A phenylalanine in a glycine-rich loop is the most distinctive residue of this site on the DUF4890 domain-containing protein from Chitinophagaceae. The site also includes a hydrophobic helix, a second loop and several arginines.

Target sequence: MKKLLVLVAIFTTVLMSNANAQGGNFGDPAAMKARYLERTKPALIEKTKLSPELADKVLEISWEAQSKLRGPGMRDMSADERKKKQDEATTEATAKYKAIPLTADQIKAVNDFFEEQRQLRQQRQNGN

Starting design, an 83-residue minibinder: SLEDFVRSFARLVLSFQRRIREAREEAYSDDYIEDIRDFFADEAEKQISQIKDEDSPETRLVIELLKAFFKKNGFMKLVKLLN

Predicted starting complex, target first:
């Protein structure tokens, strides 16, 4: 009883605190990638009609491309600089999609899918 | 047990808060922040499912604290899960 009350008090402090405490590791890059693959695959297949095997290859390539836009300092970039980096990442990913290979129609569907996802995410971040 | 949950979830929250703080200090994108928040929500859901079916005054108190925390931090799906 007394031990549990102390734990609940600590729990309350943690939940109400502003983050000066040391934390452990959570969400390492591999775990975040696995979550991305699992969450994105059904929607990708539905929209592009890719086989599950092709979808896996596309998601690997797309994760690598997105990682170029998730580094330190990215929030400080201008809208034009972010667009340029996004266009470069899309161009690089497209070359890799051709190497799988995907057809031109499949590549267009994949690029359209990820552009739609970016627009939806940006709307959420902007409060829409 | 409730004690194990309280310890484990406190560590999860501290790690989440640290990751968010570090990402903001380093000017990571809003997309990266959202990825961290989504990962936290998934891990939180796994952990809170372990205590949902317990009926004790202590568990009810913990649930109300969690609801307040999730409301404050914009995790409304987790609030609904705890109702």
């Amino acid at each position: 009883m007394k031990k549990l009350l102390v734990l609940v008090a600590i729990f309350t402090t943690v939940l109400m605190s502003n983050a000066n405490a040391q934390g452990g590791n959570f969400g390492d890059p591999a775990a975040m990638k696995a979550r991305y693959l699992e969450r994105t695959k059904p929607a990708l297949i539905e929209k592009t009609k890719l086989s599950p095997e092709l979808a896996d290859k596309v998601l690997e390539i797309s994760w690598e491309a997105q990682s170029k836009l998730r580094g330190p300092g990215m929030r400080d970039m201008s809208a034009d600089e972010r667009k340029k980096k996004q266009d470069e990442a899309t161009t690089e990913a497209t070359a890799k999609y051709k190497a799988i290979p995907l057809t031109a129609d499949q590549i267009k569907a994949v690029n359209d899918f990820f552009e739609e996802q970016r627009q939806l995410r940006q709307q959420r971040q902007n409060g829409n | 047990s409730l004690e194990d949950f309280v310890r484990s979830f406190a560590r999860l929250v501290l790690s989440f808060q640290r990751r968010i703080r570090e990402a903001r200090e380093e000017a990571y994108s809003d997309d990266y922040i959202e990825d961290i928040r989504d990962f936290f929500a998934d891990e939180a859901e796994k952990q809170i499912s372990q205590i949902k079916d317990e009926d004790s005054p202590e568990t009810r108190l913990v649930i109300e604290l969690l609801k307040a925390f999730f409301k404050k931090n914009g995790f409304m799906k987790l609030v609904k899960l705890l109702n």

Every structure and binding outcome described here is computed, not measured.

Initially, binder helices 1 and 3 lie against the target's hydrophobic helix, while helices 1 and 2 surround target F26. Acidic residues on helix 2 face the target's arginines. Each step modifies the best design so far, and its substitutions are kept only where stated. Residues belong to the binder unless marked as the target's.

## Step 1: D38P

D38, in helix 2, rests against target R35 and forms a salt bridge with target R121. Proline brings a large predicted loss. No reliable complex emerges, plausibly because proline both removes the charge and disrupts the helix.

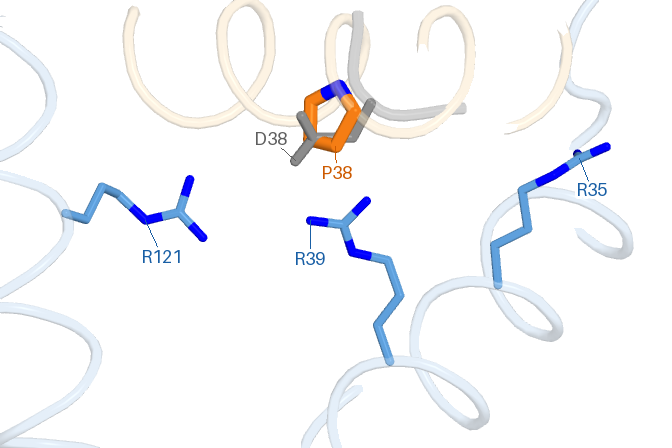
D38P near target R35, R39 and R121, with the old side chain gray, the new one orange and target residues blue. Only one of the repeated predictions is pictured each time, with dashes for its possible hydrogen bonds; some don't hold up in repeat predictions, and the text doesn't count them.

## Step 2: S29D and F39M

Loop residue S29 only grazes target L69, R70, M74 and R75, while F39 in helix 2 contacts target F26, G27, A31, M32 and R35. Predicted affinity increases, and both substitutions are kept. D29 lies against target R70 and M74 and hydrogen-bonds to the backbone of target G71, while M39 retains the phenylalanine's partners. A better-anchored loop, a more adaptable side chain at 39, or both could be responsible.

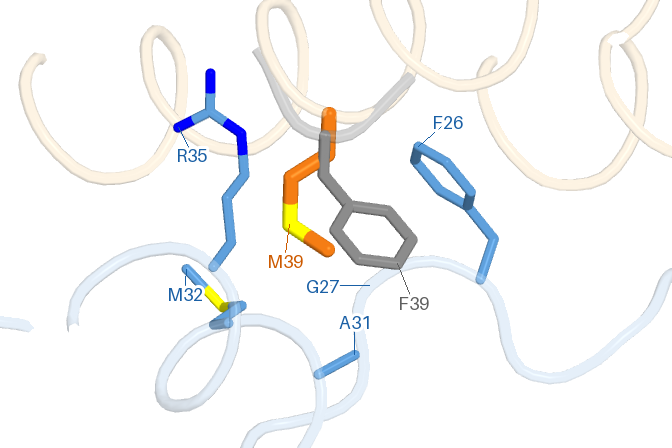
F39M among target F26, G27, A31, M32 and R35.

## Step 3: E34Y

E34, in helix 2, forms salt bridges with target R121 and R124 and a hydrogen bond with target Q125. Tyrosine is strongly disfavored by the calculation. The binder cannot be placed with confidence, probably because a bulky neutral ring cannot replace a carboxylate between arginines.

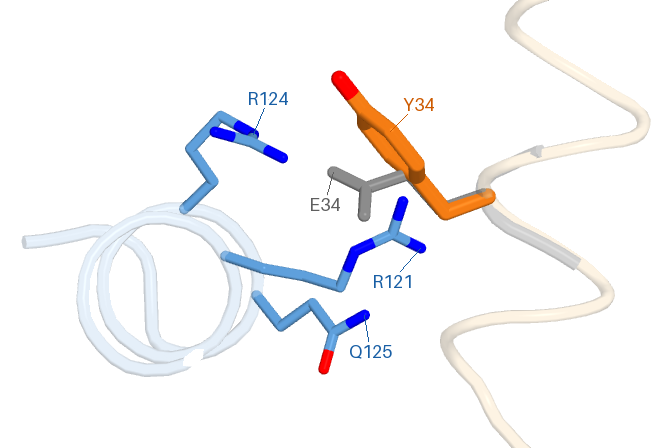
E34Y, laid onto the earlier design's pose, with target R121, R124 and Q125.

## Step 4: E34S and I36T

E34 engages target R121, R124 and Q125, and I36 on the same helix touches target M32. The pair produces a large predicted loss and no dependable binding mode. Serine removes a charge and threonine reduces hydrophobic surface, and either could be costly.

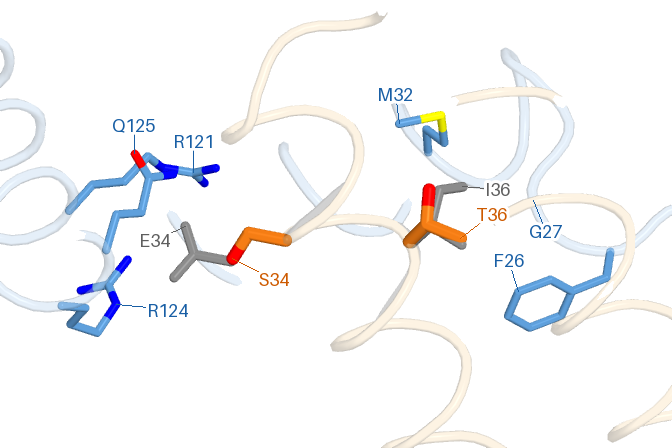
E34S and I36T, laid onto the earlier design's pose, with target F26, M32, R121, R124 and Q125.

## Step 5: Y28L and M39F

Loop residue Y28 lies against target G71 and P72, and M39 against target F26, G27, A31, M32 and R35. Predicted affinity decreases. L28 scarcely reaches the target, and the restored F39 misses target G27 and A31. Poorer packing at either position may explain the result.

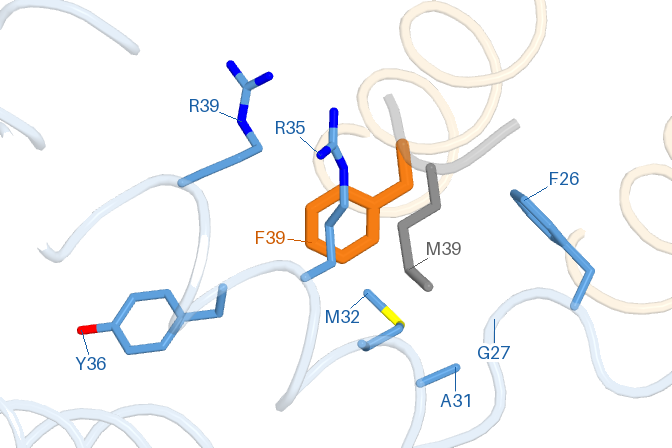
M39F near target F26, G27, A31, M32 and R35.

## Step 6: R19A and F40Y

R19, in helix 1, hydrogen-bonds to the backbone of target F26 and G27, while F40 in helix 2 contacts target F26. Predicted affinity falls sharply, leaving no trustworthy complex. Alanine may leave the target loop unsupported, or the tyrosine hydroxyl may suit its hydrophobic surroundings poorly.

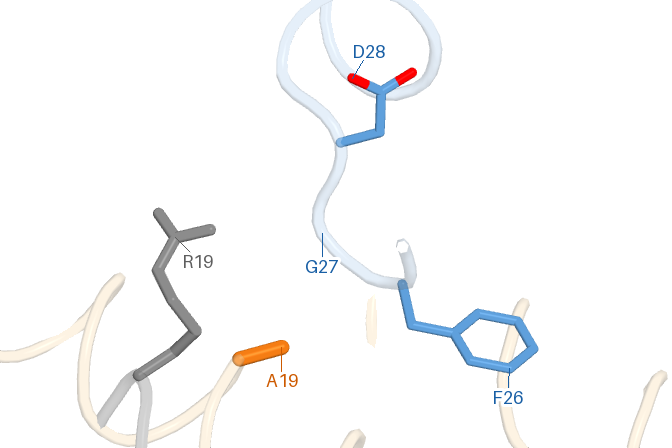
R19A beside target F26, G27 and D28.

## Step 7: A27K

Loop residue A27 makes backbone-to-backbone hydrogen bonds with target G73, M74 and R75. Lysine gives a predicted gain and is carried forward. Its contacts match those of alanine, while R18 gains a hydrogen bond to the backbone of target A21 and R19 loses one to target G27. Attraction to nearby target D76 is conceivable, but the contacts offer no clear explanation.

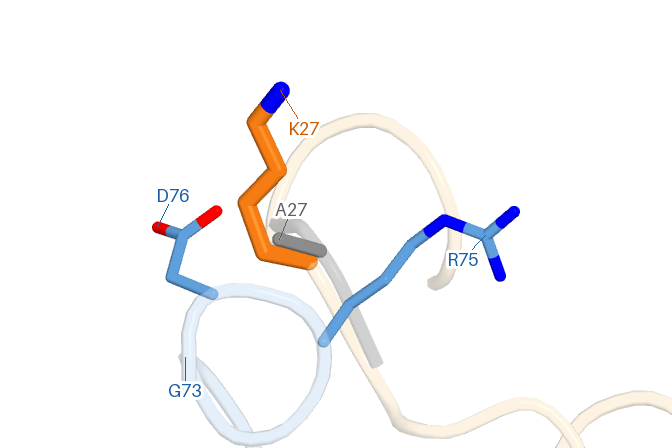
A27K near target G73, R75 and D76.

## Step 8: S15Y and E34D

S15, in helix 1, touches target G24 and F26, and E34 pairs with target R121 and R124. The calculation disfavors the combination. Y15 spreads along target A21 to G24 and F26, but D34 keeps only target Q125. Aspartate may be too short to reach the arginines, although its effect is not isolated.

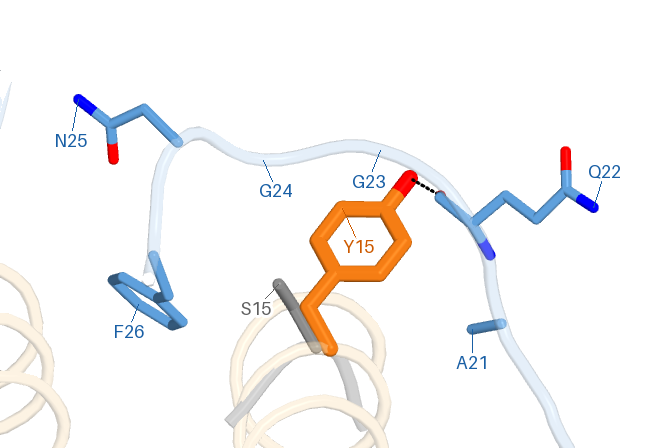
S15Y along target A21 to F26.

## Step 9: R19W and K27W

R19 now leans on target F26, and K27 pairs with the backbone of target G73 to R75. A large predicted loss follows. With no credible arrangement to inspect, crowding of either target loop by tryptophan remains a guess.

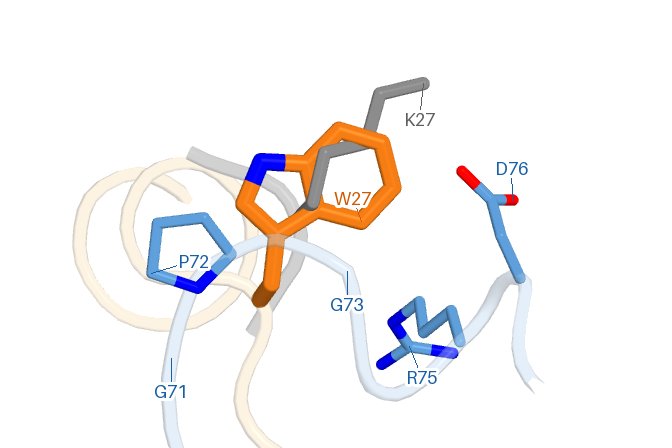
K27W near target G71, P72, G73, R75 and D76.

## Step 10: Y28V and Y32F

Y28 covers target G71 and P72, while Y32 in helix 2 touches target M32. Predicted affinity decreases greatly. V28 loses target P72, whereas F32 keeps target M32 and adds target R70. D29 also loses its hydrogen bond to target G71. Aromatic rings stack well on proline, so Y28V is the likelier cause, though unproven.

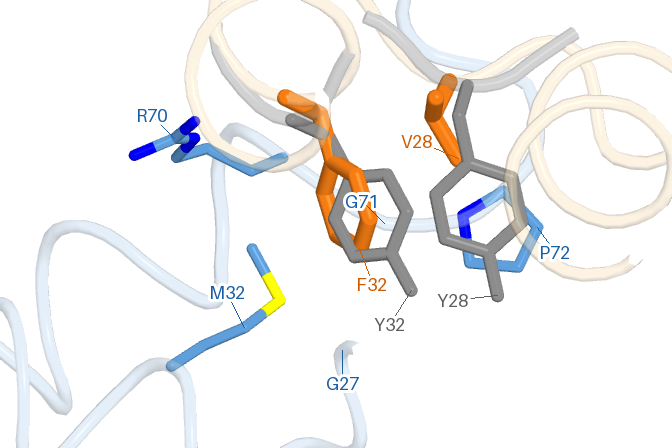
Y28V and Y32F with target M32, R70, G71 and P72.

## Step 11: D31A

D31, in helix 2, touches target R70, forms a salt bridge with target R121 and hydrogen-bonds to target Q125. The result is a predicted loss. A31 still contacts both arginines but lacks the salt bridge and the bond to target Q125, suggesting that the carboxylate matters in this basic patch.

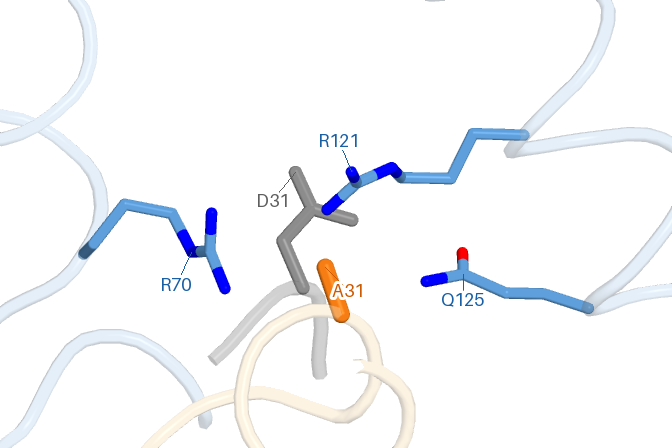
D31A with target R70, R121 and Q125.

## Step 12: F16M and Q17M

In helix 1, F16 contacts target F26 and Q17 hydrogen-bonds to the backbone of target S17. Predicted affinity is essentially unchanged, and neither substitution is kept. M16 still meets target F26, while M17 merely brushes target L15. Methionine seems an adequate hydrophobic replacement at 16, and the hydrogen bond appears dispensable.

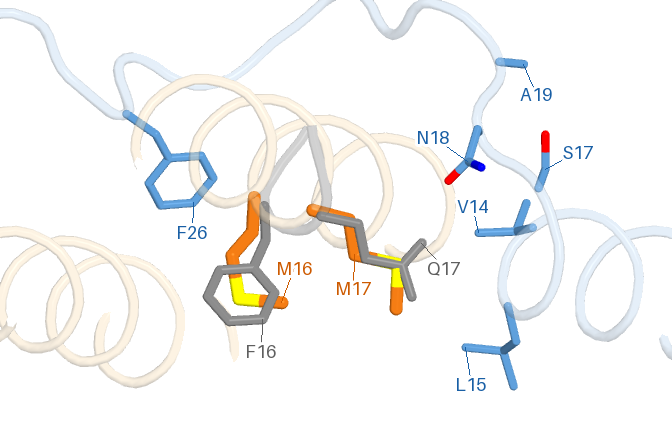
F16M and Q17M near target V14, L15, S17 and F26.

## Step 13: K27R and K72L

K27 holds the backbone of target G73 to R75, and K72 in helix 3 hardly reaches target M16. The calculation is indifferent to the pair. R27 preserves the backbone bonds and forms a salt bridge with target D76, perhaps offset by repulsion from target R75. L72 makes no lasting contact.

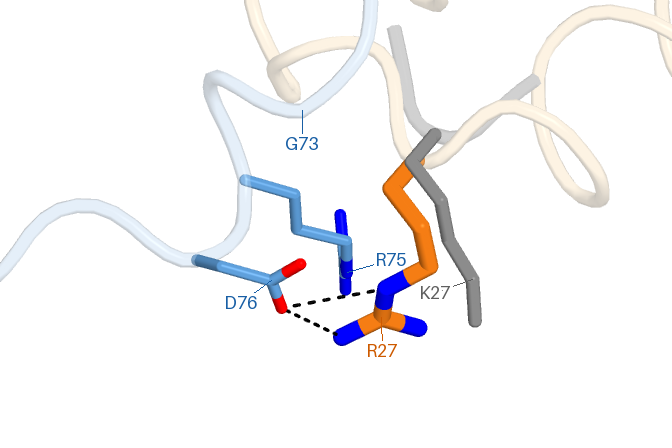
K27R beside target G73, R75 and D76.

## Step 14: R18K and F69S

R18, in helix 1, hydrogen-bonds to the backbone of target A21, and F69 in helix 3 touches target L15. There is no appreciable predicted change. K18 only skims target N20 and A21, while S69 still reaches target L15. Neither original side chain appears essential here.

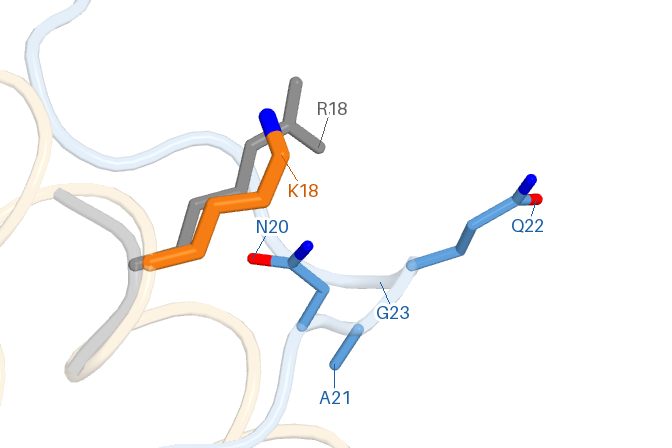
R18K near target N20, A21, Q22 and G23.

## Step 15: M39Y

M39 sits among target F26, A31, M32 and R35. Tyrosine is disfavored by the calculation. Y39 keeps these partners and adds target G27, but Y32 loses target M32, and D29 loses its contacts with target R70 and G71. The rigid ring may shift neighboring residues that flexible methionine leaves in place.

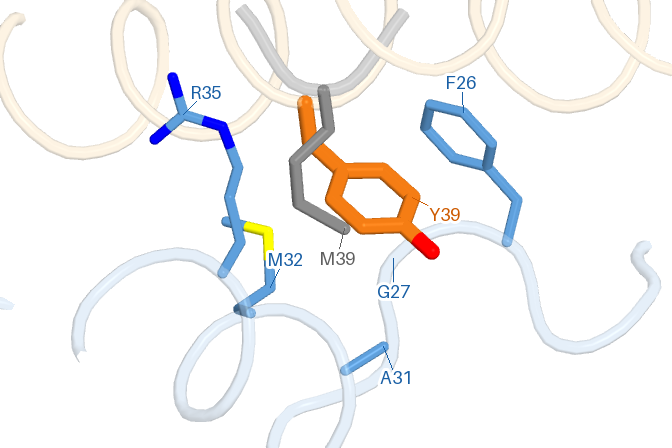
M39Y among target F26, G27, A31, M32 and R35.

## Step 16: S15T and L66M

S15 contacts target G24 and F26, and L66 in helix 3 contacts target F11. Together the substitutions give a predicted loss. M66 retains target F11, but T15 loses target G24, and R18 loses its bond to target A21. Threonine's branching may disturb the fit against the loop, though L66M could contribute.

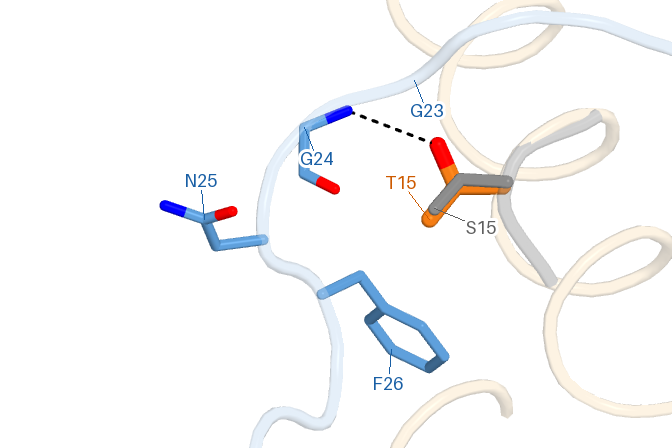
S15T beside target G23, G24, N25 and F26.

## Step 17: S15Y and D42F

S15 lies against target G24 and F26, while D42 in helix 2 forms salt bridges with target R35 and R39. Predicted affinity increases, making this the best design so far. Y15 covers target Q22, G23, G24 and F26, and F42 rests on target R35 and E38. Broader packing, including a ring against exposed glycine backbone, may outweigh the lost salt bridges. Neither substitution is isolated, but the result points toward E34D as the liability in step 8.

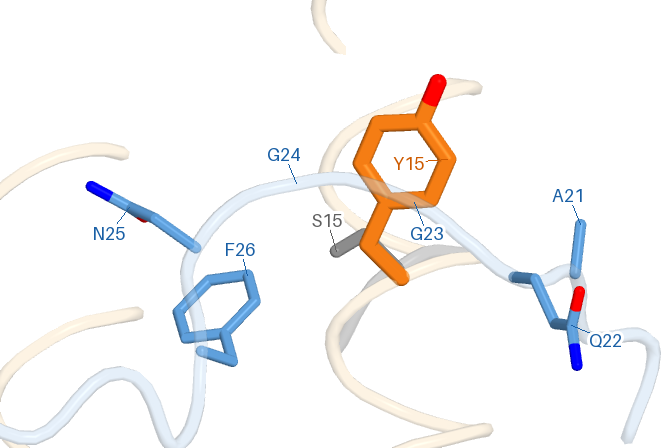
S15Y with target A21, Q22, G23, G24, N25 and F26.

## Step 18: F42L and F69A

F42 contacts target R35 and E38, and F69 contacts target L15. The calculation strongly disfavors the pair and finds no convincing complex. Shrinking both side chains may remove too much packing. Serine was tolerated at 69, which casts some suspicion on F42L, but the cause is unresolved.

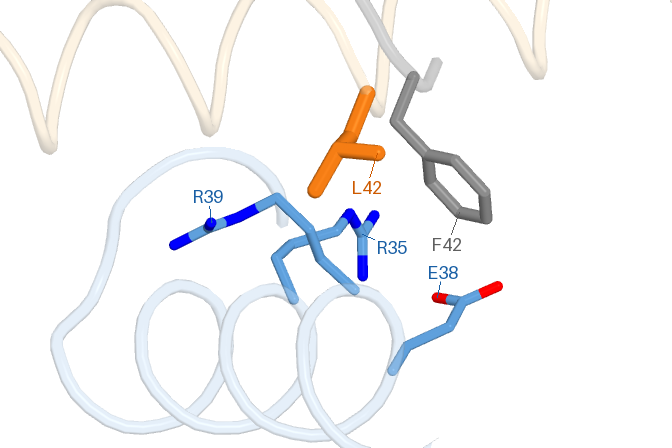
F42L near target R35, E38 and R39.

## Step 19: E3Y and Y28D

E3, in helix 1, touches target L7 and forms a salt bridge with target K3, while Y28 covers target G71 and P72. Predicted affinity drops steeply, and the binder's placement becomes uncertain. Losing the ring at 28 would fit steps 5 and 10, although removing the charge at 3 may also matter.

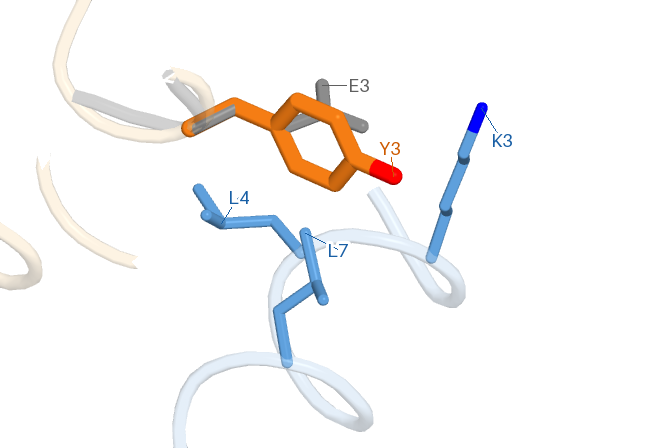
E3Y, laid onto the earlier design's pose, with target K3, L4 and L7.

## The resulting design

The best design overall comes from step 17. It carries S15Y, A27K, S29D, F39M and D42F, with a large predicted gain over the start and a confidently modelled interface.

Final sequence: SLEDFVRSFARLVLYFQRRIREAREEKYDDDYIEDIRDMFAFEAEKQISQIKDEDSPETRLVIELLKAFFKKNGFMKLVKLLN

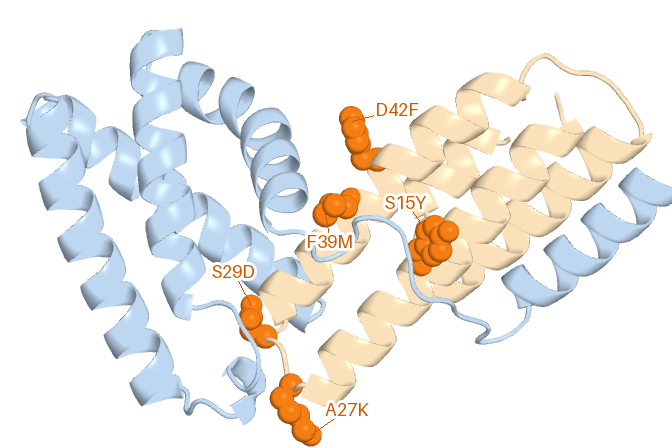
The whole final complex, with the target pale blue, the binder pale orange and side chains that differ from the start as orange spheres.

## What this target wants from a binder

The predictions favor a hydrophobic enclosure for target F26, built from L12, Y15, F16, I36, M39 and F40, with R19 alongside. Methionine is preferred to tyrosine at 39, and aromatic rings at 15 and 42 are favored as a pair. Nonpolar residues such as V6, F9, V13, V62 and L66 cover the target's hydrophobic helix, though these positions are little tested.

Against target R70 to R75, the favored loop combines backbone hydrogen bonds with lysine or arginine at 27, tyrosine at 28 and aspartate at 29. Target R121, R124 and Q125 are best matched by acids, with aspartate at 31 and the longer glutamate at 34.

The predictions argue against proline at 38, alanine at 31 and tyrosine at 34. On the less direct evidence of paired substitutions, they also discourage shortening E34, replacing R19, removing the ring at 28, and shrinking F42 and F69 together.